The target is the phage head closure protein from Clostridia incertae sedis.

Target sequence: MYINIGNFNKKIEIISYILTKDNDGFEIKTENMVWSTWAQVTNTSGTEIIRSNSDFASVKTRFLMRTPRVTIDEDMVIKFENQIYEIIYINDYGYNRHYTEIITNLTKQ

Starting minibinder sequence: SEREYRELLAKLEELQRKIKAVGEKILGKKESDFSEEEYDKLEREMESFVRELQAVLRELKRLMRARSQ

Structure prediction before any mutation:
């Protein structure tokens, strides 16, 4: 249970979306925060991202955190510094499997 | 049923307020200010509300699919 949380120094929110309808019957997307925690944030090297056939190559960002007590799936997103990161991959690892890394792409916002 | 749908939306909003309040407690203090026990308690509170939220979301999805058939 004891961890050196000094390395987890960035605040994040994990958001789930659901499609609902307003009073007029139009579909709307509703944000629902399902977890909030401190995380370590690391950006992937730009050269690995800017290689190919896209002018808007994604920056891959790694979030390392204490394993959330609730299930996180790849349809959710991470909100960090008012930006939305799409989840690519979730891995539980580290000492005693108490930590989760989530690899993401920053969306264009 | 439209009434059931509206009741679930209201419950969703209530749970979101509770989850955000716990999240603000977690994020509003330095991590070093928490004892292990205090941090664990806040995470368990958030977990409890989130589990209720996820149940509401599943029911909303069920109702949306039923209405589209």
């Amino acid at each position: 249970m004891y961890i050196n949380i000094g390395n987890f120094n960035k605040k994040i929110e994990i958001i789930s979306y659901i499609l609902t309808k307003d009073n007029d019957g139009f579909e709307i997307k509703t944000e629902n925060m399902v977890w909030s925690t401190w995380a370590q944030v690391t950006n992937t090297s730009g050269t690995e991202i800017i290689r190919s056939n896209s002018d808007f190559a994604s920056v891959k960002t790694r979030f390392l955190m204490r394993t959330p007590r609730v299930t996180i799936d790849e349809d959710m997103v991470i909100k960090f510094e008012n930006q939305i990161y799409e989840i690519i991959y979730i891995n539980d690892y580290g000492y005693n499997r108490h930590y989760t890394e989530i690899i993401t792409n920053l969306t264009k916002q | 049923s439209e009434r059931e749908y509206r009741e679930l939306l209201a419950k969703l909003e209530e749970l979101q307020r509770k989850i955000k309040a716990v999240g603000e407690k977690i994020l509003g203090k330095k991590e070093s200010d928490f004892s292990e026990e205090e941090y664990d308690k806040l995470e368990r509170e958030m977990e409890s509300f989130v589990r209720e939220l996820q149940a509401v979301l599943r029911e909303l999805k069920r109702l949306m699919r039923a209405r589209s058939q």

All structures and effects on binding described here were computed, not measured in an experiment.

## Mutant 1

Arg6Asn/Glu47Trp was strongly disfavored by the calculation relative to its parent, the starting design. Arg6, in the binder's first helix, had hydrogen-bonded to target Asn23, whereas asparagine found no lasting partner. In the second helix, Trp47 still lay against target Arg69 and Val70 but could not form glutamate's salt bridge to Arg69. The backbone hydrogen bond from binder Ile26 to target Trp38 also disappeared. Any of these polar losses may have contributed.

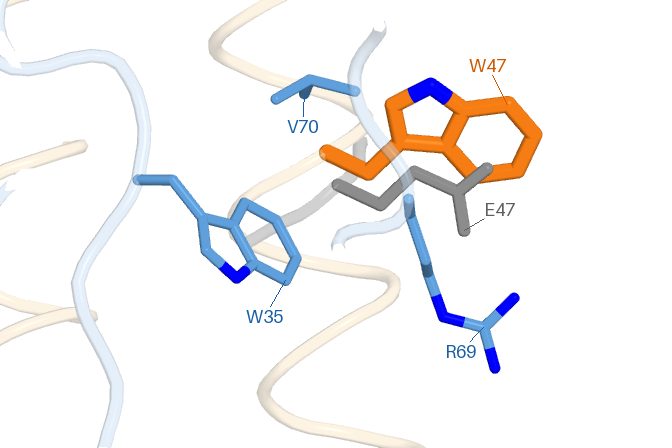
Glu47Trp, with the old side chain in gray, the new one in orange, and target Trp35, Arg69 and Val70 in blue. These views use one predicted model apiece and draw its polar contacts as dashes; a bond that most other predictions lack is treated as absent in the text.

## Mutant 2

The calculation was indifferent to Ile19Ala/Ser32Pro, so the parent stayed. Shortening Ile19 in the first helix removed most of its contact with target Met33, while binder loop position 32 had no steady contact as either serine or proline. The packing from Ile19 therefore seemed dispensable in this combination.

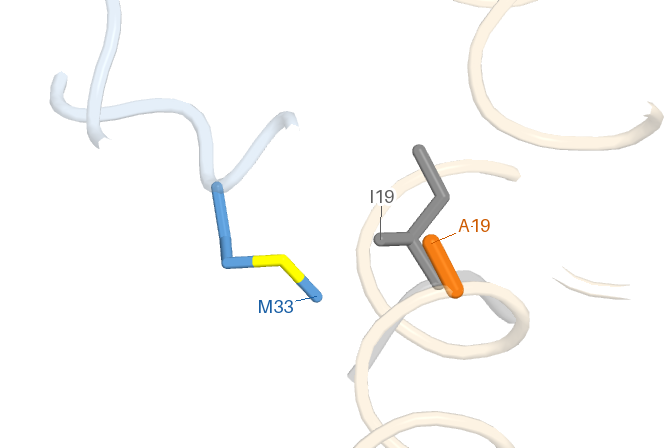
Ile19Ala beside target Met33.

## Mutant 3

Leu12Tyr/Glu31Asp was disfavored. Binder Leu12 had only grazed target Asn32; tyrosine hydrogen-bonded to it and packed against both it and Thr30. However, binder Leu9 lost its packing with target Thr20. In the binder's loop, Glu31 had rested on target Ile5, and the shorter aspartate merely brushed Ile5, Gly6 and Phe8. The losses apparently outweighed what tyrosine added.

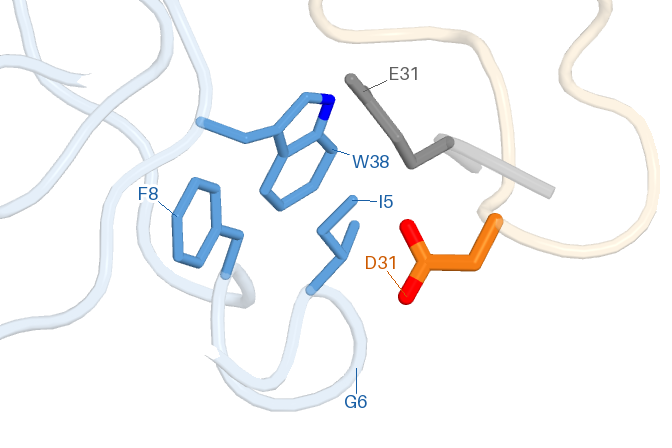
Glu31Asp with target Ile5, Gly6, Phe8 and Trp38.

## Mutant 4

The calculation heavily disfavored Leu12Ile/Gln16Glu, a pair of changes in the first helix. Gln16 had packed against target Asn32 and hydrogen-bonded to the Met33 backbone, but glutamate only skimmed target Glu31 and Asn32. Glutamate lacks the amide that lets glutamine donate a hydrogen bond, which plausibly explains part of the cost. Ile12 also lost touch with the target, and binder Leu9 stopped packing against target Thr20.

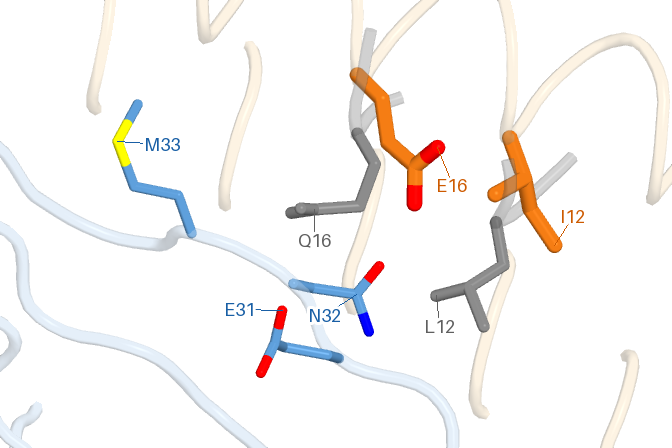
Gln16Glu and Leu12Ile near target Glu31, Asn32 and Met33.

## Mutant 5

Leu27Tyr/Glu43Lys was strongly disfavored, and the complex could not be modelled reliably. In the parent, Leu27 sat against target Lys11, Ser36, Thr37 and Trp38, with a backbone hydrogen bond to Lys11. Binder Glu43 lay on target Trp35 and formed salt bridges with Arg66 and Arg69. Lysine could be repelled by those arginines, though the tyrosine may also have been costly.

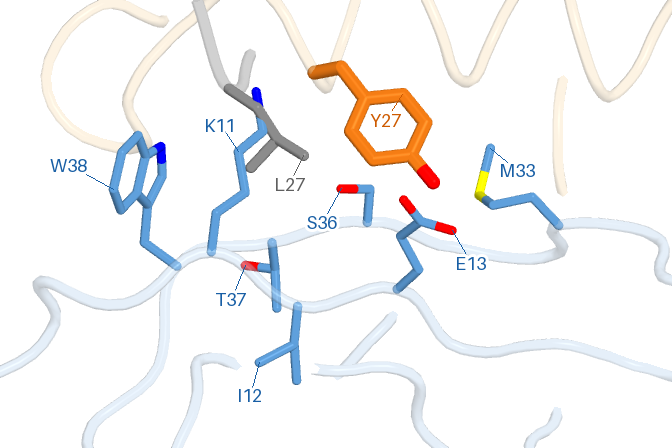
Leu27Tyr among target Lys11, Ile12, Glu13, Met33, Ser36, Thr37 and Trp38.

## Mutant 6

Leu27Trp/Glu47Lys was also disfavored by a wide margin. No dependable binding pose emerged, so the new contacts were unknown. Tryptophan may have been too bulky for the site beside target Lys11 and Trp38, and lysine put a positive charge where binder Glu47 had paired with target Arg69.

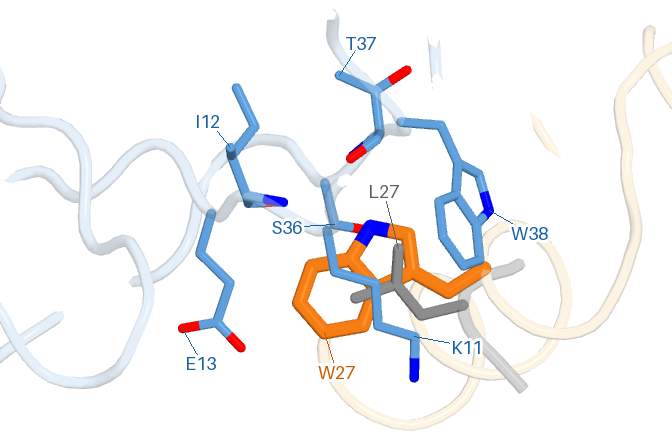
Leu27Trp with target Lys11, Ile12, Glu13, Ser36, Thr37 and Trp38.

## Mutant 7

The calculation strongly disfavored Leu27Met/Met46Val and again could not place the binder with confidence. Met46, in the second helix, had covered target Trp35 and Ser36. Valine is shorter and less suited to a helix, while methionine is more flexible than the leucine it replaced. Either change might have loosened the packing around target Ser36, which both original residues touched.

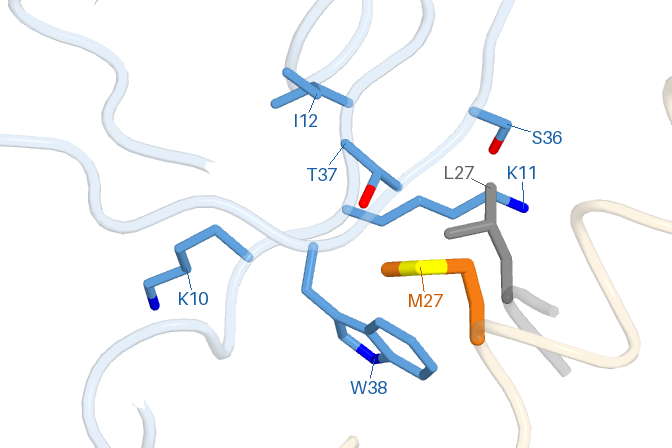
Leu27Met with target Lys10, Lys11, Ile12, Ser36, Thr37 and Trp38.

## Mutant 8

Leu27Phe/Val50Ser was favored by the calculation and became the parent. Phe27 kept leucine's packing against target Lys11, Ser36, Thr37 and Trp38, although the backbone hydrogen bonds from binder positions 26 and 27 were lost. Val50 had rested on target Val34 and Val70; serine stayed against Val70 and hydrogen-bonded to the Val34 backbone.

Farther along the second helix, Leu53 and Gln54 now reached target Val34, and Gln54 bonded to the target Thr71 backbone. A small hydroxyl side chain may have let the helix settle against the target strand, but neither change was tested alone.

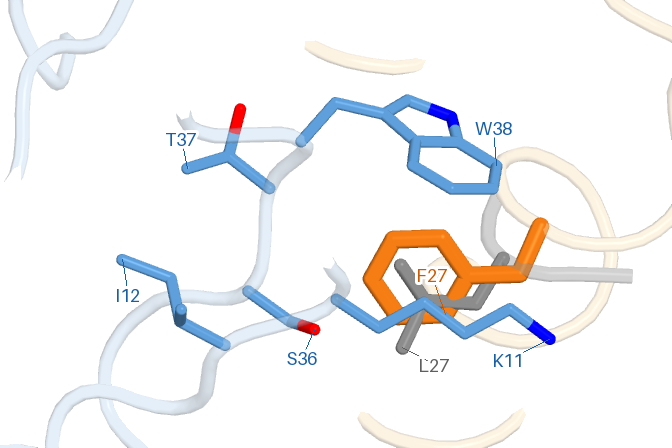
Leu27Phe among target Lys11, Ile12, Ser36, Thr37 and Trp38.

## Mutant 9

Against the new parent, Glu36Lys/Leu57Met came out about even and was not kept. Binder Glu36 had formed a salt bridge with target Arg66, while lysine made no stable contact. Met57 preserved leucine's packing against target Ile18 and Asn32 and added Ser16. The loss and gain may have cancelled, or both may have been minor.

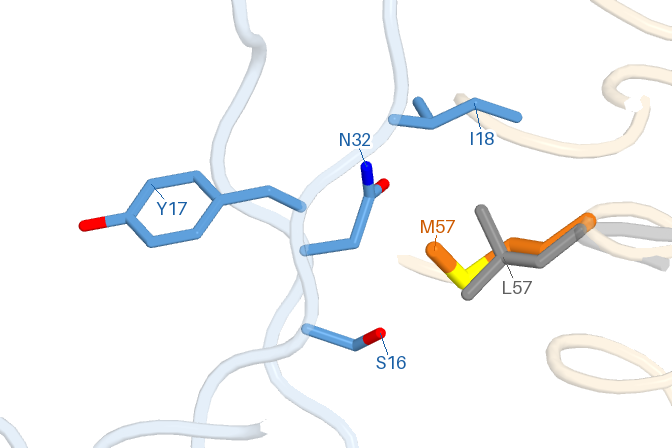
Leu57Met beside target Ser16, Tyr17, Ile18 and Asn32.

## Mutant 10

Tyr39Phe/Met46Gln was neither favored nor disfavored, leaving the parent in place. Without its hydroxyl, binder residue 39 lost the hydrogen bond to target Thr37; it also left Trp38 but stayed on Arg66. Gln46 remained against target Trp35 and hydrogen-bonded to the backbone and side chain of Ser36. Binder Ile26 regained its backbone bond to target Trp38, and target Arg66 switched its salt bridging from binder Asp40 and Glu43 to Glu31. This looked like an even trade of polar contacts.

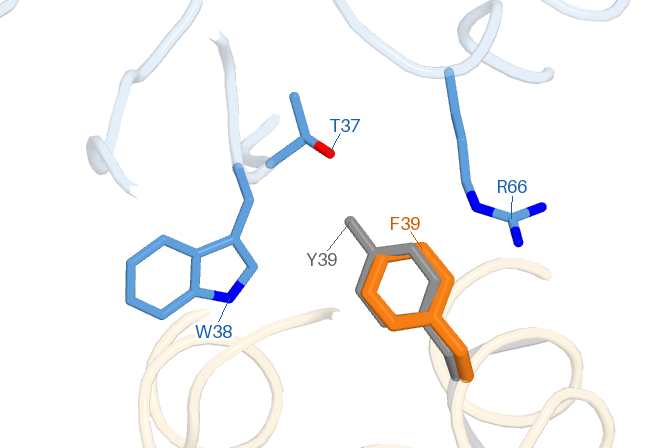
Tyr39Phe with target Thr37, Trp38 and Arg66.

## Mutant 11

The calculation sharply disfavored Ser50Lys/Leu60Ile and produced no trustworthy pose. Ser50 had bonded to the target Val34 backbone beside Val70, a site that had accommodated valine and serine but probably had little room for a long, charged lysine. Binder Leu60 had packed against target Ile18, so altered branching there could also have mattered.

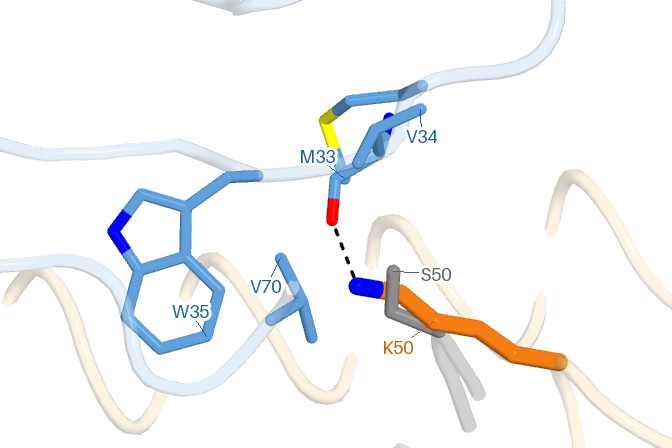
Ser50Lys near target Met33, Val34, Trp35 and Val70.

## Mutant 12

Gln16Glu/Glu47Arg was strongly disfavored. As in mutant 4, Glu16 lost the hydrogen bond to the target Met33 backbone and most of its packing. Arg47 lay against target Trp35, Arg69 and Val70, but replaced the salt bridge to Arg69 with a like charge. Binder Arg44 also stopped packing against that arginine, and binder Arg51 lost a hydrogen bond to its backbone. Both changes plausibly hurt.

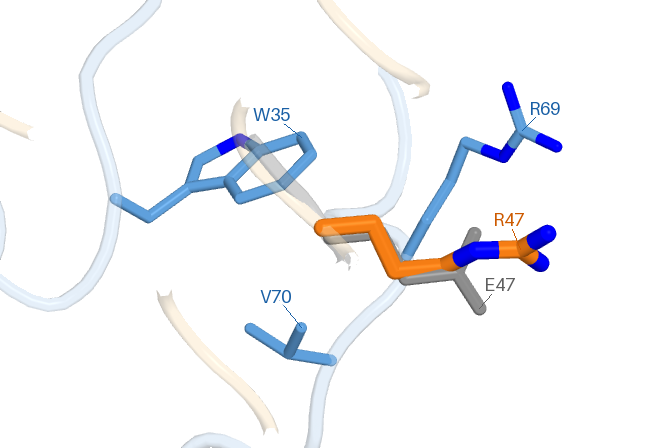
Glu47Arg with target Trp35, Arg69 and Val70.

## Mutant 13

The calculation favored Met46Gln/Lys61Arg, and both changes were carried into the next parent. Gln46 retained methionine's packing against target Trp35 and Ser36 and added a hydrogen bond to the Ser36 backbone. Lys61 had simply rested on target Ile18; arginine kept that contact while hydrogen-bonding to Ser16 and the Tyr17 backbone, as its donor-rich guanidinium group allows.

The binder's Ile26 backbone bond returned and target Arg66 switched to binder Glu31, as in mutant 10, while binder Gln54 came off target Val34. Since that earlier Gln46 mutant was neutral, Arg61 may have supplied the gain, but Tyr39Phe could equally have masked a benefit from Gln46.

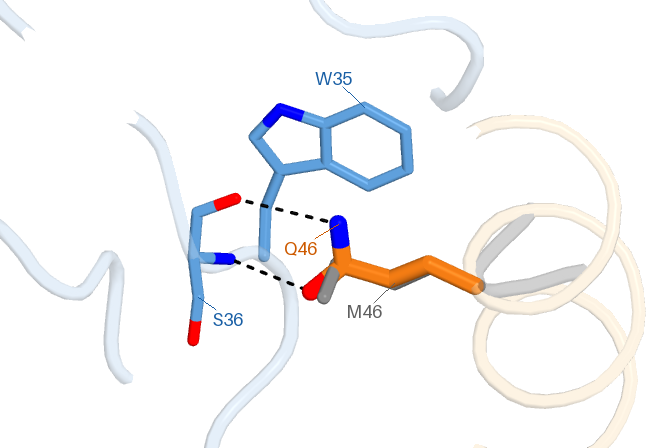
Met46Gln beside target Trp35 and Ser36.

## Mutant 14

Lys20His/Leu57Met made no appreciable difference to the calculation and was dropped. Histidine packed against target Met33 as lysine had, and Met57 again added target Ser16 to its contacts with Ile18 and Asn32. Binder Gln46 exchanged packing for further hydrogen bonding at target Ser36. As in mutant 9, methionine's wider reach brought no evident benefit.

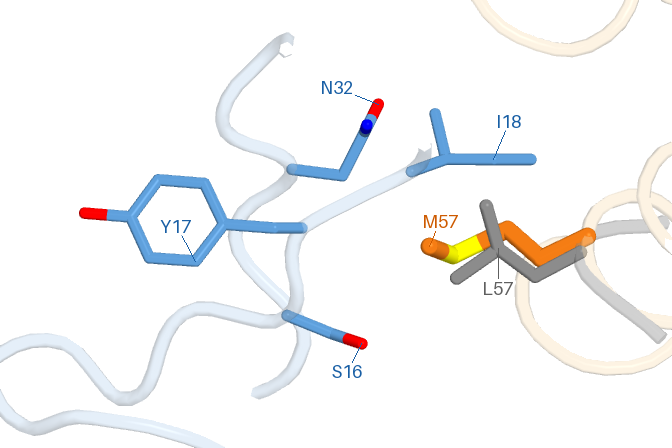
Leu57Met with target Ser16, Tyr17, Ile18 and Asn32.

## Mutant 15

Tyr5Thr/Leu53Phe was heavily disfavored. Binder Tyr5 had only brushed target Thr20 and Lys21, and threonine made no steady contact. At position 53, leucine's packing against target Val34 gave way to phenylalanine on Asn32. Binder Leu12 and Leu57 both lost that asparagine, and Gln54 lost its bond to the target Thr71 backbone. The larger ring may have crowded out its neighbors, although Thr5 could share the blame.

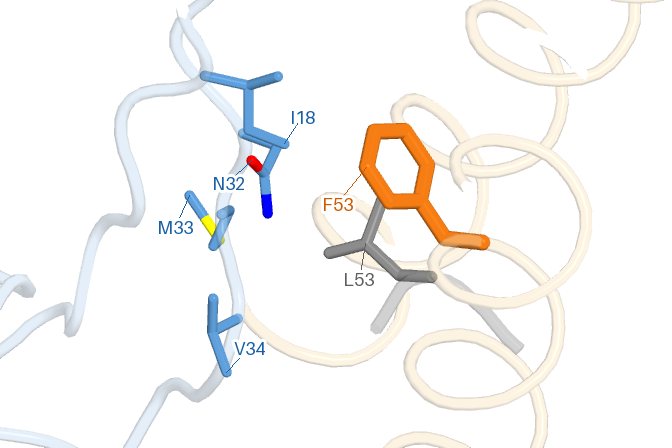
Leu53Phe among target Ile18, Asn32, Met33 and Val34.

## Mutant 16

The calculation treated Leu9Ile/Arg51Val much like the parent, which was retained. Binder position 9 grazed target Thr20 with either side chain. Arg51 had lightly touched target Arg69 and Val70, and valine kept only a faint contact with Val70. Both positions seemed peripheral, and renewed packing of binder Gln54 against target Val34 did not tip the result.

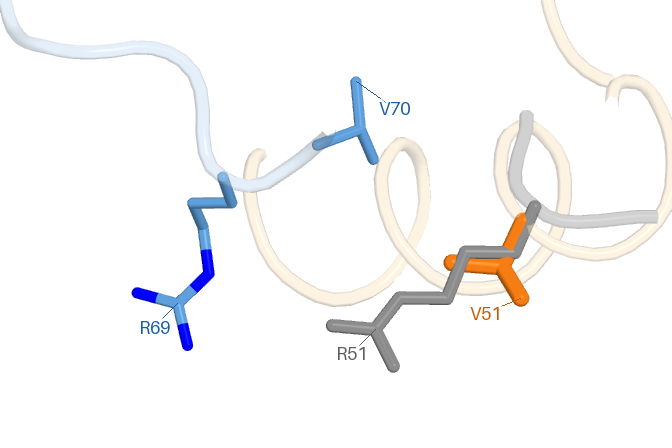
Arg51Val near target Arg69 and Val70.

## Mutant 17

Lys30Arg/Glu31Gln, in the binder's loop, was essentially neutral and was not adopted. Position 30 made only glancing contacts before and after. Gln31 stayed on target Trp38, moved from Phe8 to Ile5 and gave up the salt bridge to Arg66. Binder Asp40 and Glu43 took over that pairing, with Asp40 leaving target Arg69, which suggests that nearby acids could cover for one another.

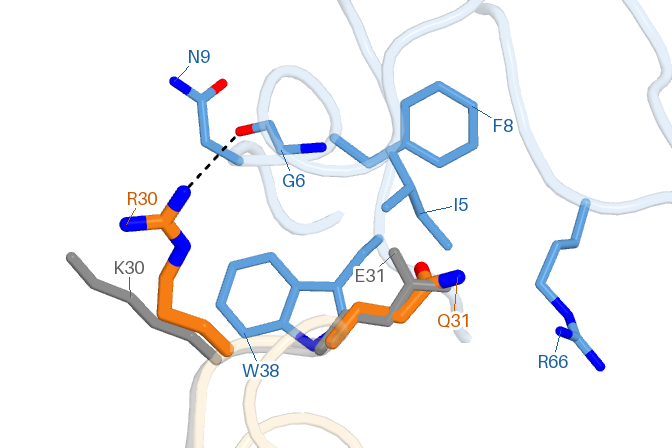
Glu31Gln and Lys30Arg with target Ile5, Gly6, Phe8, Asn9, Trp38 and Arg66.

## Mutant 18

Ile26Glu/Arg44Ser was disfavored by the calculation. Glu26 formed a salt bridge with target Lys11 and packed against Trp38 in place of isoleucine's backbone bond. Ser44 made no steady contact, removing both a like charge and packing beside target Arg69. Although the charges looked better matched, binder Phe27 lost its packing against target Lys11, Ser36 and Thr37, which may have cost more.

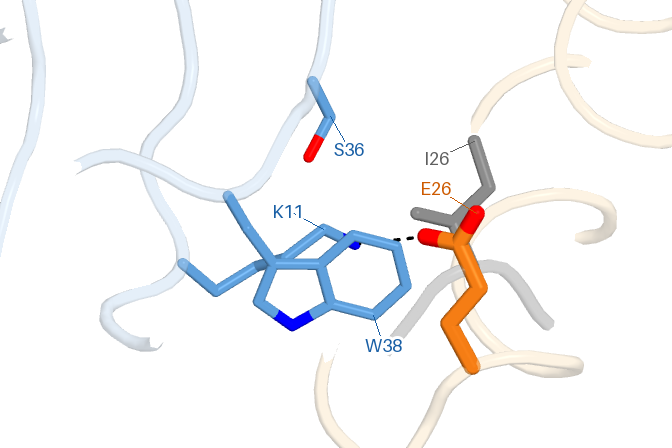
Ile26Glu beside target Lys11, Ser36 and Trp38.

## Mutant 19

The calculation strongly disfavored Leu53Glu/Gln54Arg. Glu53 gave up leucine's packing against target Val34 and only skimmed Asn32 and Met33, while Arg54 lost glutamine's hydrogen bond to the target Thr71 backbone. Binder Ser50, Leu57 and Leu60 also lost packing against target Val70, Asn32 and Ile18, respectively. Charged residues near this hydrophobic patch seemed to unsettle much of the second helix.

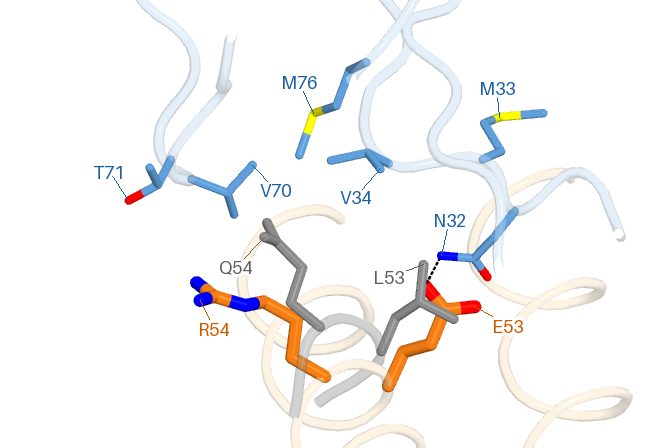
Gln54Arg and Leu53Glu with target Asn32, Met33, Val34, Val70, Thr71 and Met76.

## The resulting design

Mutant 13 was the best overall. It carried Leu27Phe/Met46Gln/Val50Ser/Lys61Arg, was favored over the starting design and had a confidently predicted interface.

Final sequence: SEREYRELLAKLEELQRKIKAVGEKIFGKKESDFSEEEYDKLEREQESFSRELQAVLRELRRLMRARSQ

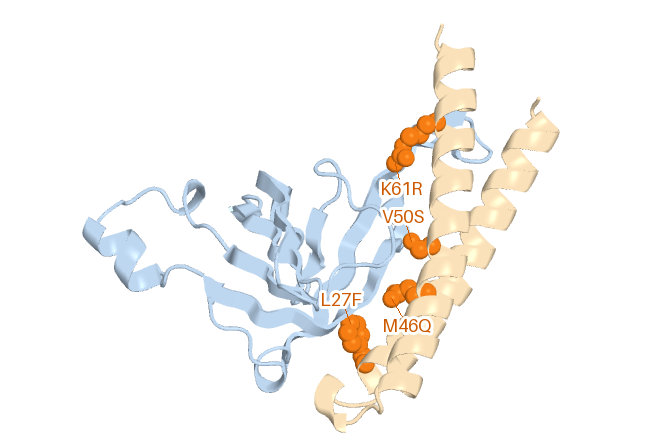
The whole final complex, with the target in pale blue, the binder in pale orange and side chains that differ from the start as orange spheres.

## What this target wants

The predictions favored a binder that combined hydrophobic packing with hydrogen bonds to the target's backbone. Binder Gln16, Gln46, Ser50, Gln54 and Arg61 supplied those bonds, to target Met33, Ser36, Val34, Thr71 and Tyr17, respectively. These positions appeared to suit hydrogen-bond donors, with a small one at 50. For packing, the favored design placed Phe27 against target Lys11 and Ser36 through Trp38, Leu53 on target Val34, and Leu57 and Leu60 on target Ile18. The predictions also favored acids facing target Arg66 and Arg69, particularly at binder position 47.

Changes at binder positions 9, 19, 20, 30, 32, 36 and 51 were tolerated, as were Gln31, Phe39 and Met57. The calculation disfavored mutants with positive charge at 43, 47 or 50, glutamate at 16, 26 or 53, phenylalanine at 53, or tyrosine, tryptophan or methionine at 27. Because every mutant paired two changes, these preferences are inferences. The most consistent warnings were against replacing Glu47 and against turning Gln16 into glutamate.